Mutational analysis of a minibinder designed against a Streptomyces transposase

Target, a transposase from an unclassified Streptomyces (possibly a single domain): MVVDTSFFRSETSQKLRAEGHQKGREEGLAQGLAKGLLLVIASRGITLDDELRTRVAECEEADQLGKWLERTATATTAEEIFAQDPEDN

Starting binder, 93 residues: NKKKKKKLKKKIKRLASLLKVLVFQDGEDEELEEEFEEELEEILEEEFENEEEMKKKVLRLFRRILHRRRPVLSRDYRREMMRIFRRILRRNN

In silico complex, binder last:
């Protein structure tokens, strides 16, 4: 089962390096947004079960975190914040 | 239109509490946070001809506060916060 992986590793390394630079910026933003979202939810007295808390803490998509934050302006429950759009990509 | 201003003021107060959590969560700049609160109260007490002028002034305050926190907050974070604040203020609910 030895496939010459040196080609894949080199191409993967270049792709990972480019994606890692962009991903690092997005992960930094996502980490800040996730921390902020958890703090806002706590300040509003909204209870999160462990699944939702982990889902927020591990989310790396700034756009998704931003949508949840935007909902906190009017939401009073976790369900309202984390309601999922039925539309799939 | 005083009823519309009262609703907008309530929304702005909710948004200010959001900003305080997102921007001042480390508690390291109490002086700036007090400055923010004082200026916000001045805006809330000011007479505006329409809601859009009040919203513009609130957003300028938020932008300035975020800029003053730039050693702690990255540019991407500040840009995203302003985008979220603008979207919240433009909603009619």
């Amino acid at each position: 089962m030895v496939v010459d992986t040196s080609f894949f590793r080199s191409e993967t390394s270049q792709k990972l390096r480019a994606e890692g630079h962009q991903k690092g910026r997005e992960e930094g933003l996502a980490q800040g947004l996730a921390k902020g979202l958890l703090l806002v939810i706590a300040s509003r007295g909204i209870t999160l079960d462990d699944e939702l808390r982990t889902r927020v803490a591990e989310c790396e998509e700034a756009d998704q975190l931003g949508k949840w934050l935007e909902r906190t302006a009017t939401a009073t429950t976790a369900e309202e914040i984390f309601a999922q759009d039925p539309e799939d990509n | 239109n005083k009823k519309k201003k009262k609703k907008l003021k309530k929304k702005i107060k909710r948004l200010a509490s959001l900003l305080k959590v997102l921007v001042f969560q480390d508690g390291e700049d109490e002086e700036l946070e007090e400055e923010f609160e004082e200026e916000l109260e001045e805006i809330l007490e000011e007479e505006f001809e329409n809601e859009e002028e009040m919203k513009k002034k609130v957003l300028r305050l938020f932008r300035r506060i975020l800029h003053r926190r730039r050693p702690v907050l990255s540019r991407d974070y500040r840009r995203e916060m302003m985008r979220i604040f603008r979207r919240i203020l433009r909603r009619n609910n």

The site lay on the target's helices, where a nonpolar surface including Leu29, Gly32, Leu33, Gly36, Leu39, Val40, Gly66, Leu69 and Ala73 was bordered by Arg25, Arg44, Asp63 and Glu70. The binder met it mainly through helices 1 and 4. All structures and effects were computed, and none was confirmed by experiment. Each design added binder mutations to the template, the best sequence up to that point, and was compared with it.

The combination p.Asp76Glu + p.Tyr77Leu + p.Glu80Trp appeared to impair predicted binding severely. In the template, Asp76 had grazed target Arg25 and Leu29, Tyr77 had covered target Leu29, Gly32 and Leu33, and Glu80 had rested on target Leu33. The variant could not be placed reliably, and the contributions of the individual mutations remained unknown.

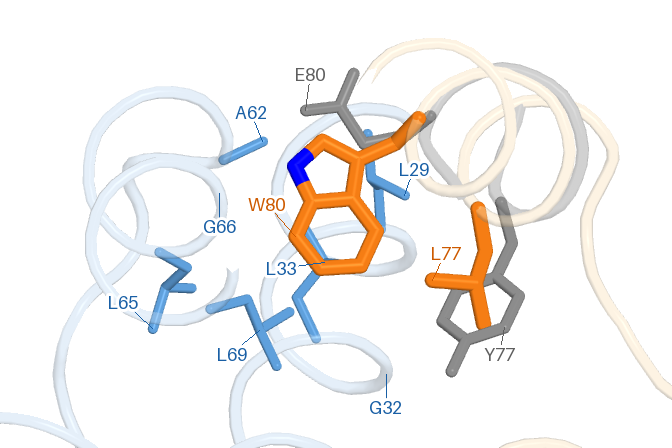
p.Glu80Trp and p.Tyr77Leu overlaid on the template pose near target Leu29, Gly32 and Leu33, with old side chains gray, new ones orange and target residues blue. Dashes in these pictures mark polar contacts in a single prediction; the discussion ignores those that don't recur across predictions.

The p.Tyr77Phe + p.Ile84Ala variant's modelled engagement with the target faded sharply, leaving no dependable pose. Ile84 had lain against target Gly66, Leu69 and Glu70. Glycine leaves room for a partner's side chain, and alanine may have been too small to fill it, although the tyrosine hydroxyl was removed at the same time.

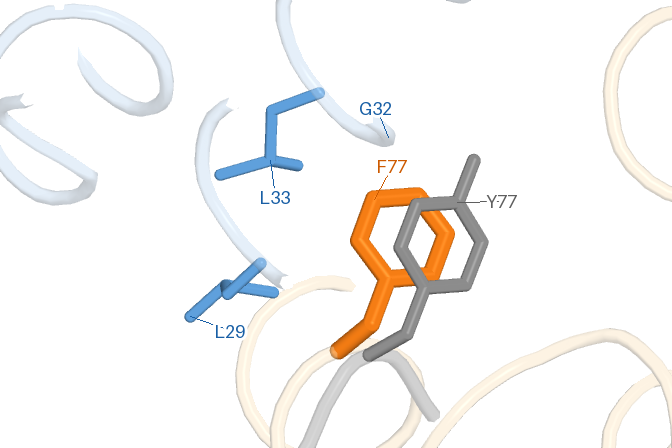
p.Tyr77Phe overlaid on the template pose near target Leu29, Gly32 and Leu33.

As a result of p.Leu18Gln + p.Asp76His, predicted affinity was lost. Gln18 kept the leucine's contact with target Val40 and hydrogen-bonded to target Thr72 and the Leu69 backbone. His76 bonded to target Glu26 and packed on Leu29, while binder Arg87 lost its packing against target Glu70. The new bonds may not have repaid the cost of placing an amide on a nonpolar surface.

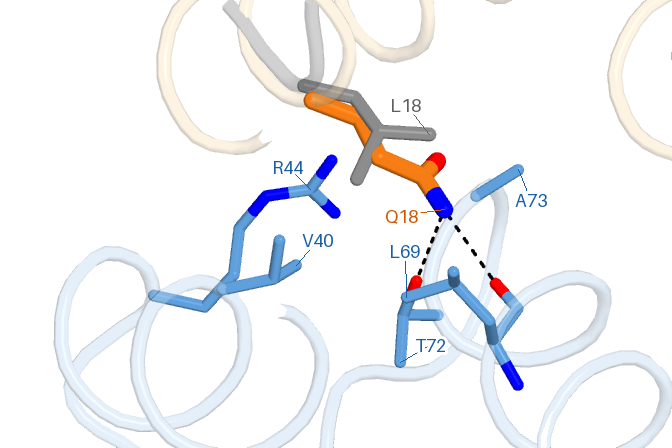
p.Leu18Gln with target Val40, Leu69 and Thr72.

The pair p.Leu18Arg + p.Arg87Gln appeared to weaken predicted binding greatly, and the pose became uncertain. The first mutation put a positive charge where leucine had met target Val40, and the second removed the charge that had paired with target Glu70. Either could have been responsible.

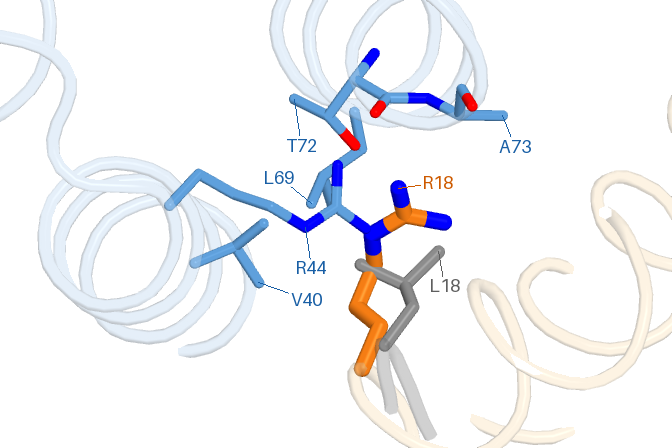
p.Leu18Arg overlaid on the template pose near target Val40, Arg44 and Leu69.

The p.Glu80Asp variant's computed engagement fell steeply, with no reliable placement on the target. Glu80 had packed on target Leu33 despite lying near the like-charged target Asp63. Aspartate keeps the charge but is one methylene shorter and favors helices less, so reach or helix stability may have mattered.

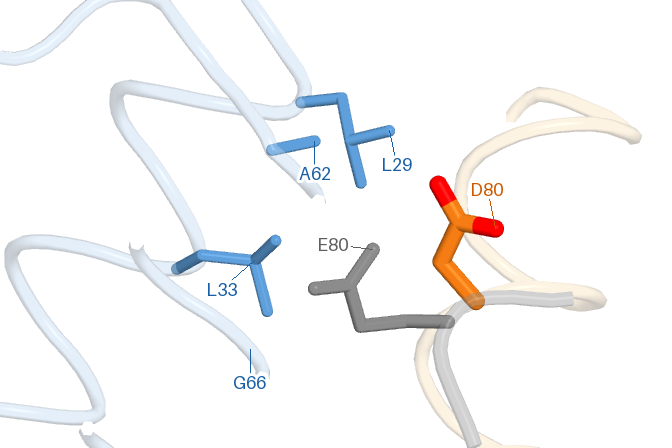
p.Glu80Asp near target Leu29, Leu33, Ala62 and Gly66.

With p.Leu22Asn + p.Gln25Phe + p.Glu80Trp, much predicted affinity was lost. Leu22 had sat on target Gly36, Val40 and Leu69, and Gln25, in the following loop, on target Leu39. Without a trustworthy pose, a polar residue in the nonpolar center could not be distinguished from the added aromatic bulk as the cause.

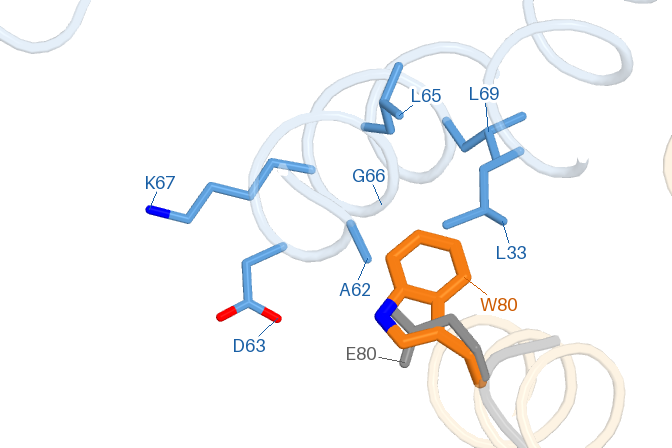
p.Glu80Trp overlaid on the template pose near target Leu33, Asp63 and Gly66.

The pair p.Leu18Phe + p.Tyr77Phe appeared to impair modelled binding. Phe18 reached beyond target Val40 to Gly36 and Leu69, and Phe77 retained the tyrosine's contacts with target Leu29, Gly32 and Leu33. The contacts did not explain the decline.

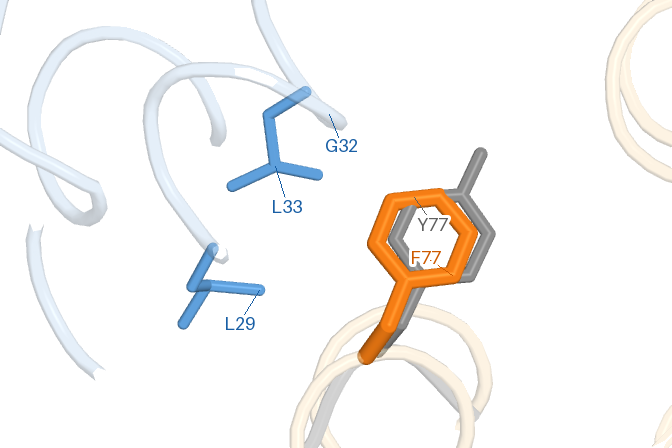
p.Tyr77Phe with target Leu29, Gly32 and Leu33.

The p.Arg14Phe variant's predicted engagement faded markedly. Arg14, on helix 1, had hydrogen-bonded to the target Ala73 backbone while lying near the like-charged Arg44. Phenylalanine instead packed on target Val40, Arg44, Thr72 and Ala73, and the pose shifted. Binder Leu22 lost target Val40, Ile84 lost target Glu70, and Ile88 lost target Ala73, suggesting that the ring gained its contacts at the expense of the wider fit.

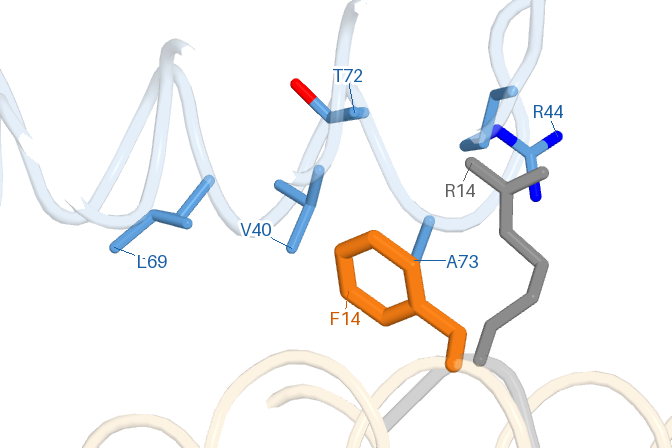
p.Arg14Phe with target Val40, Arg44, Thr72 and Ala73, the old binder overlaid on the new pose.

As a result of p.Asp76Trp, predicted affinity dropped sharply and no credible pose remained. Asp76, on helix 4, had made only glancing contact with target Arg25 and Leu29. The large indole may have crowded this edge, and it removed a negative charge near the arginine.

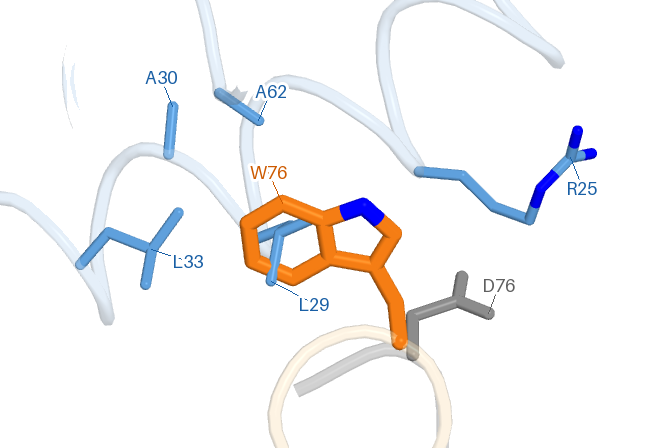
p.Asp76Trp overlaid on the template pose near target Arg25, Leu29 and Leu33.

The mutation p.Arg87Val appeared to impair computed binding severely, leaving the pose unresolved. Arg87 had both packed against target Glu70 and formed a salt bridge with it. Short, uncharged valine cannot form that bridge, which suggested that the long basic side chain helped hold helix 4 in place.

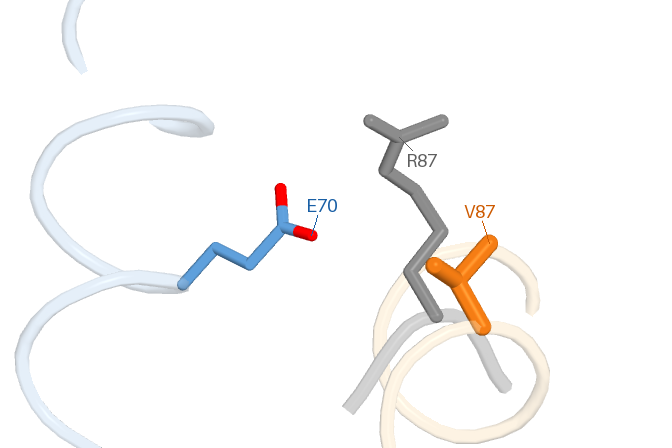
p.Arg87Val overlaid on the template pose near target Glu70.

The p.Leu18Met variant's predicted engagement intensified, and it became the template. Methionine kept target Val40 and extended to Leu69, while binder Arg14 gained hydrogen bonds to target Arg44 and the Thr72 and Ala75 backbones. A flexible, unbranched, nonpolar chain plausibly fitted this space well. Reach alone seemed insufficient, since Phe18 had also touched target Leu69.

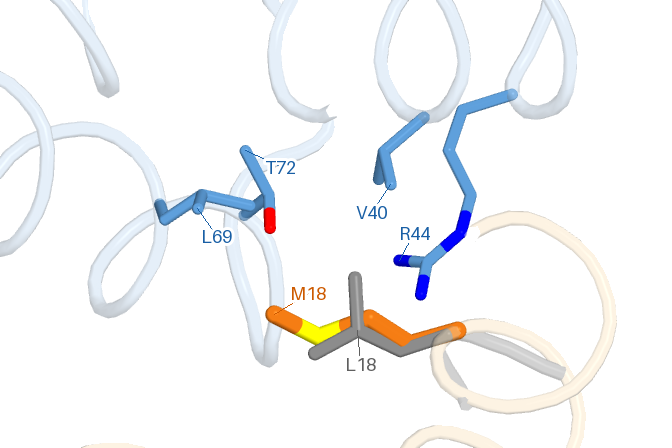
p.Leu18Met with target Val40, Arg44, Leu69 and Thr72.

Following p.Glu80Lys + p.Ile84Arg, a large amount of predicted affinity was lost, along with any reliable pose. Positive charges might have complemented target Asp63 and Glu70, but they replaced side chains that had packed on target Leu33, Gly66 and Leu69. Burying charge on that surface was a possible cause.

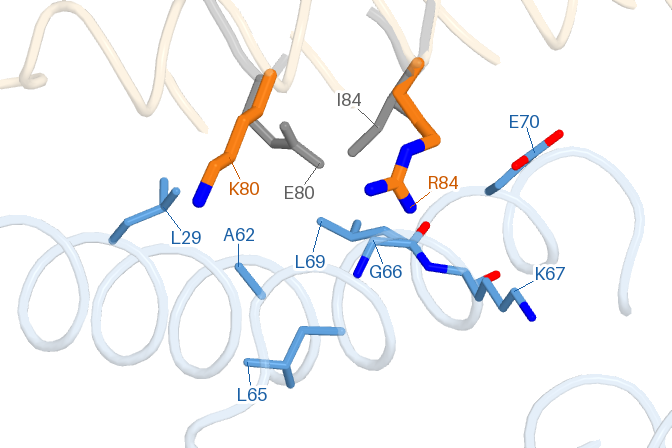
p.Ile84Arg and p.Glu80Lys overlaid on the template pose near target Gly66, Leu69 and Glu70.

The combination p.Arg14Asn + p.Met18Phe + p.Phe24Lys appeared to reduce modelled binding greatly. Asn14 packed on target Thr72 and Ala73 without the arginine's hydrogen bonds, Phe18 spread onto target Leu33 and Gly36, and position 24 made no steady contact before or after. The pose shifted, pulling binder Val21 and Leu22 off target Val40, perhaps because the ring displaced helix 1.

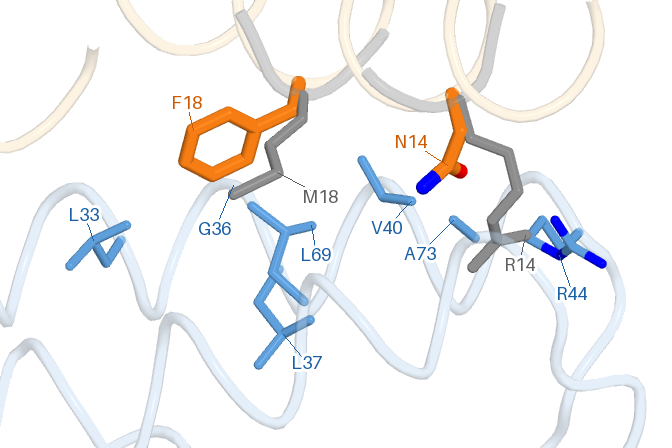
p.Arg14Asn and p.Met18Phe with target Leu33, Gly36, Val40 and Ala73, the old binder overlaid on the new pose.

The p.Ala16Val + p.Met18Leu + p.Tyr77Phe variant's computed engagement faded. Position 16 stayed clear of the target, Leu18 touched target Val40 and Leu69 as methionine had, and Phe77 kept the tyrosine's partners. The contacts offered no explanation, although the reversal at position 18 agreed with the earlier preference for methionine.

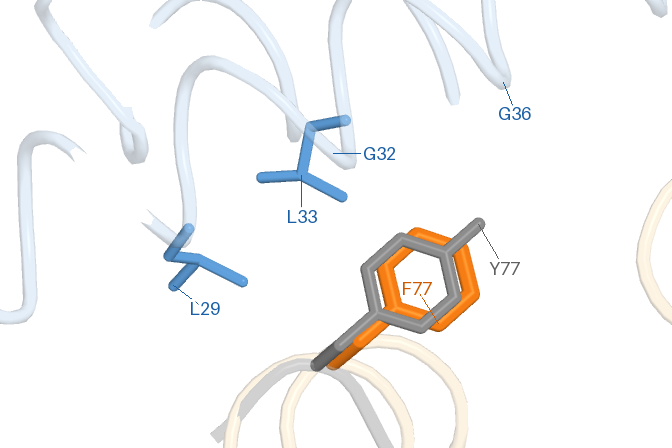
p.Tyr77Phe with target Leu29, Gly32, Leu33 and Gly36.

As a result of p.Arg14Asn + p.Leu15Val, predicted affinity was gained, and both mutations entered the template. Asn14 kept only the backbone hydrogen bond to target Arg44 but removed the neighboring like charge, while position 15 remained without steady contact. Binder Met18 gained target Ala73, and Asp76 settled on target Leu29. Reduced repulsion may have helped, though neither mutation was isolated and Asn14 had also occurred in the much weaker design with Phe18 and Lys24.

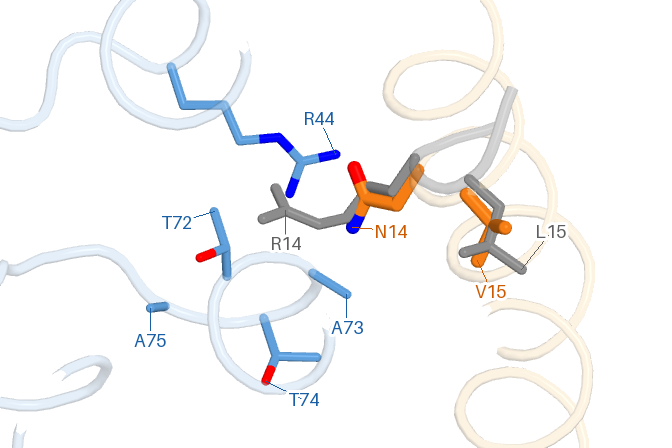
p.Arg14Asn and p.Leu15Val with target Arg44, Thr72 and Ala73.

The combination p.Leu19Phe + p.Pro71Arg + p.Arg86Ile appeared to improve predicted binding and was retained. These positions, in helices 1, 3 and 4, had no steady target contact before or after, but Asn14 gained hydrogen bonds to target Arg44 and the Ala73 backbone. The effect was presumably indirect, perhaps through the binder's own fold, and could not be assigned to one mutation.

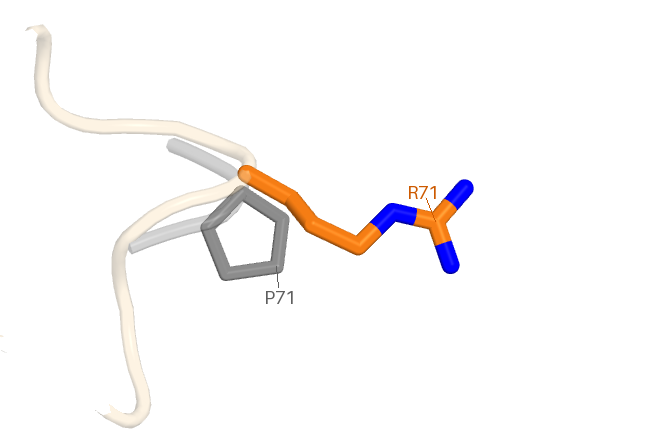
p.Pro71Arg, with no target residue close enough to be drawn.

This last design was the best overall, with a confidently modelled interface and far better predicted binding than the starting binder. It carried p.Arg14Asn + p.Leu15Val + p.Leu18Met + p.Leu19Phe + p.Pro71Arg + p.Arg86Ile.

Final sequence: NKKKKKKLKKKIKNVASMFKVLVFQDGEDEELEEEFEEELEEILEEEFENEEEMKKKVLRLFRRILHRRRRVLSRDYRREMMRIFIRILRRNN

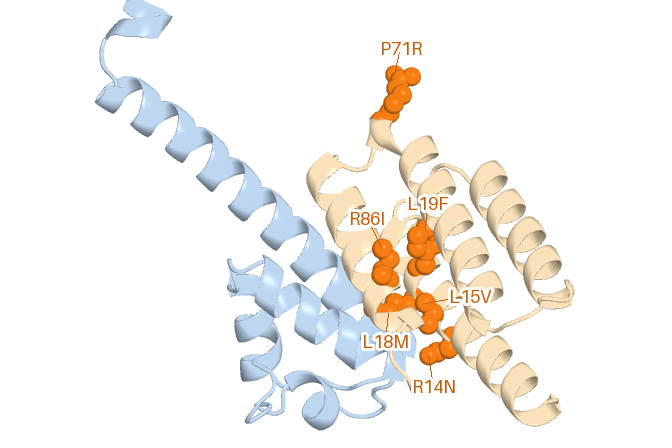
The final complex, with the target pale blue, the binder pale orange and side chains that differ from the start as orange spheres.

Overall, the predictions favored a closely fitted nonpolar center with a polar rim. On helix 1, Met18, Val21 and Leu22 together covered target Gly36, Leu39, Val40, Leu69 and Ala73, with flexible methionine preferred at position 18. Small, neutral Asn14, joined by Ser17, hydrogen-bonded to target Arg44. On helix 4, the favored designs kept aromatic Tyr77 and full-length Glu80 against target Leu33, with aliphatic Ile84 over target Gly66 and Leu69 and Ile88 over target Ala73. At the rim, Asp76 paired with target Arg25, Arg83 paired with target Asp63, and Arg87 lay against target Glu70, although its salt bridge was absent from the final model.

The predictions disfavored phenylalanine at binder position 14, tryptophan at 76, aspartate at 80 and valine at 87, each tested alone. Less certainly, because other mutations accompanied them, they argued against polar or aromatic residues at 18, asparagine at 22, replacement of Tyr77, tryptophan or lysine at 80, and small or charged residues at 84.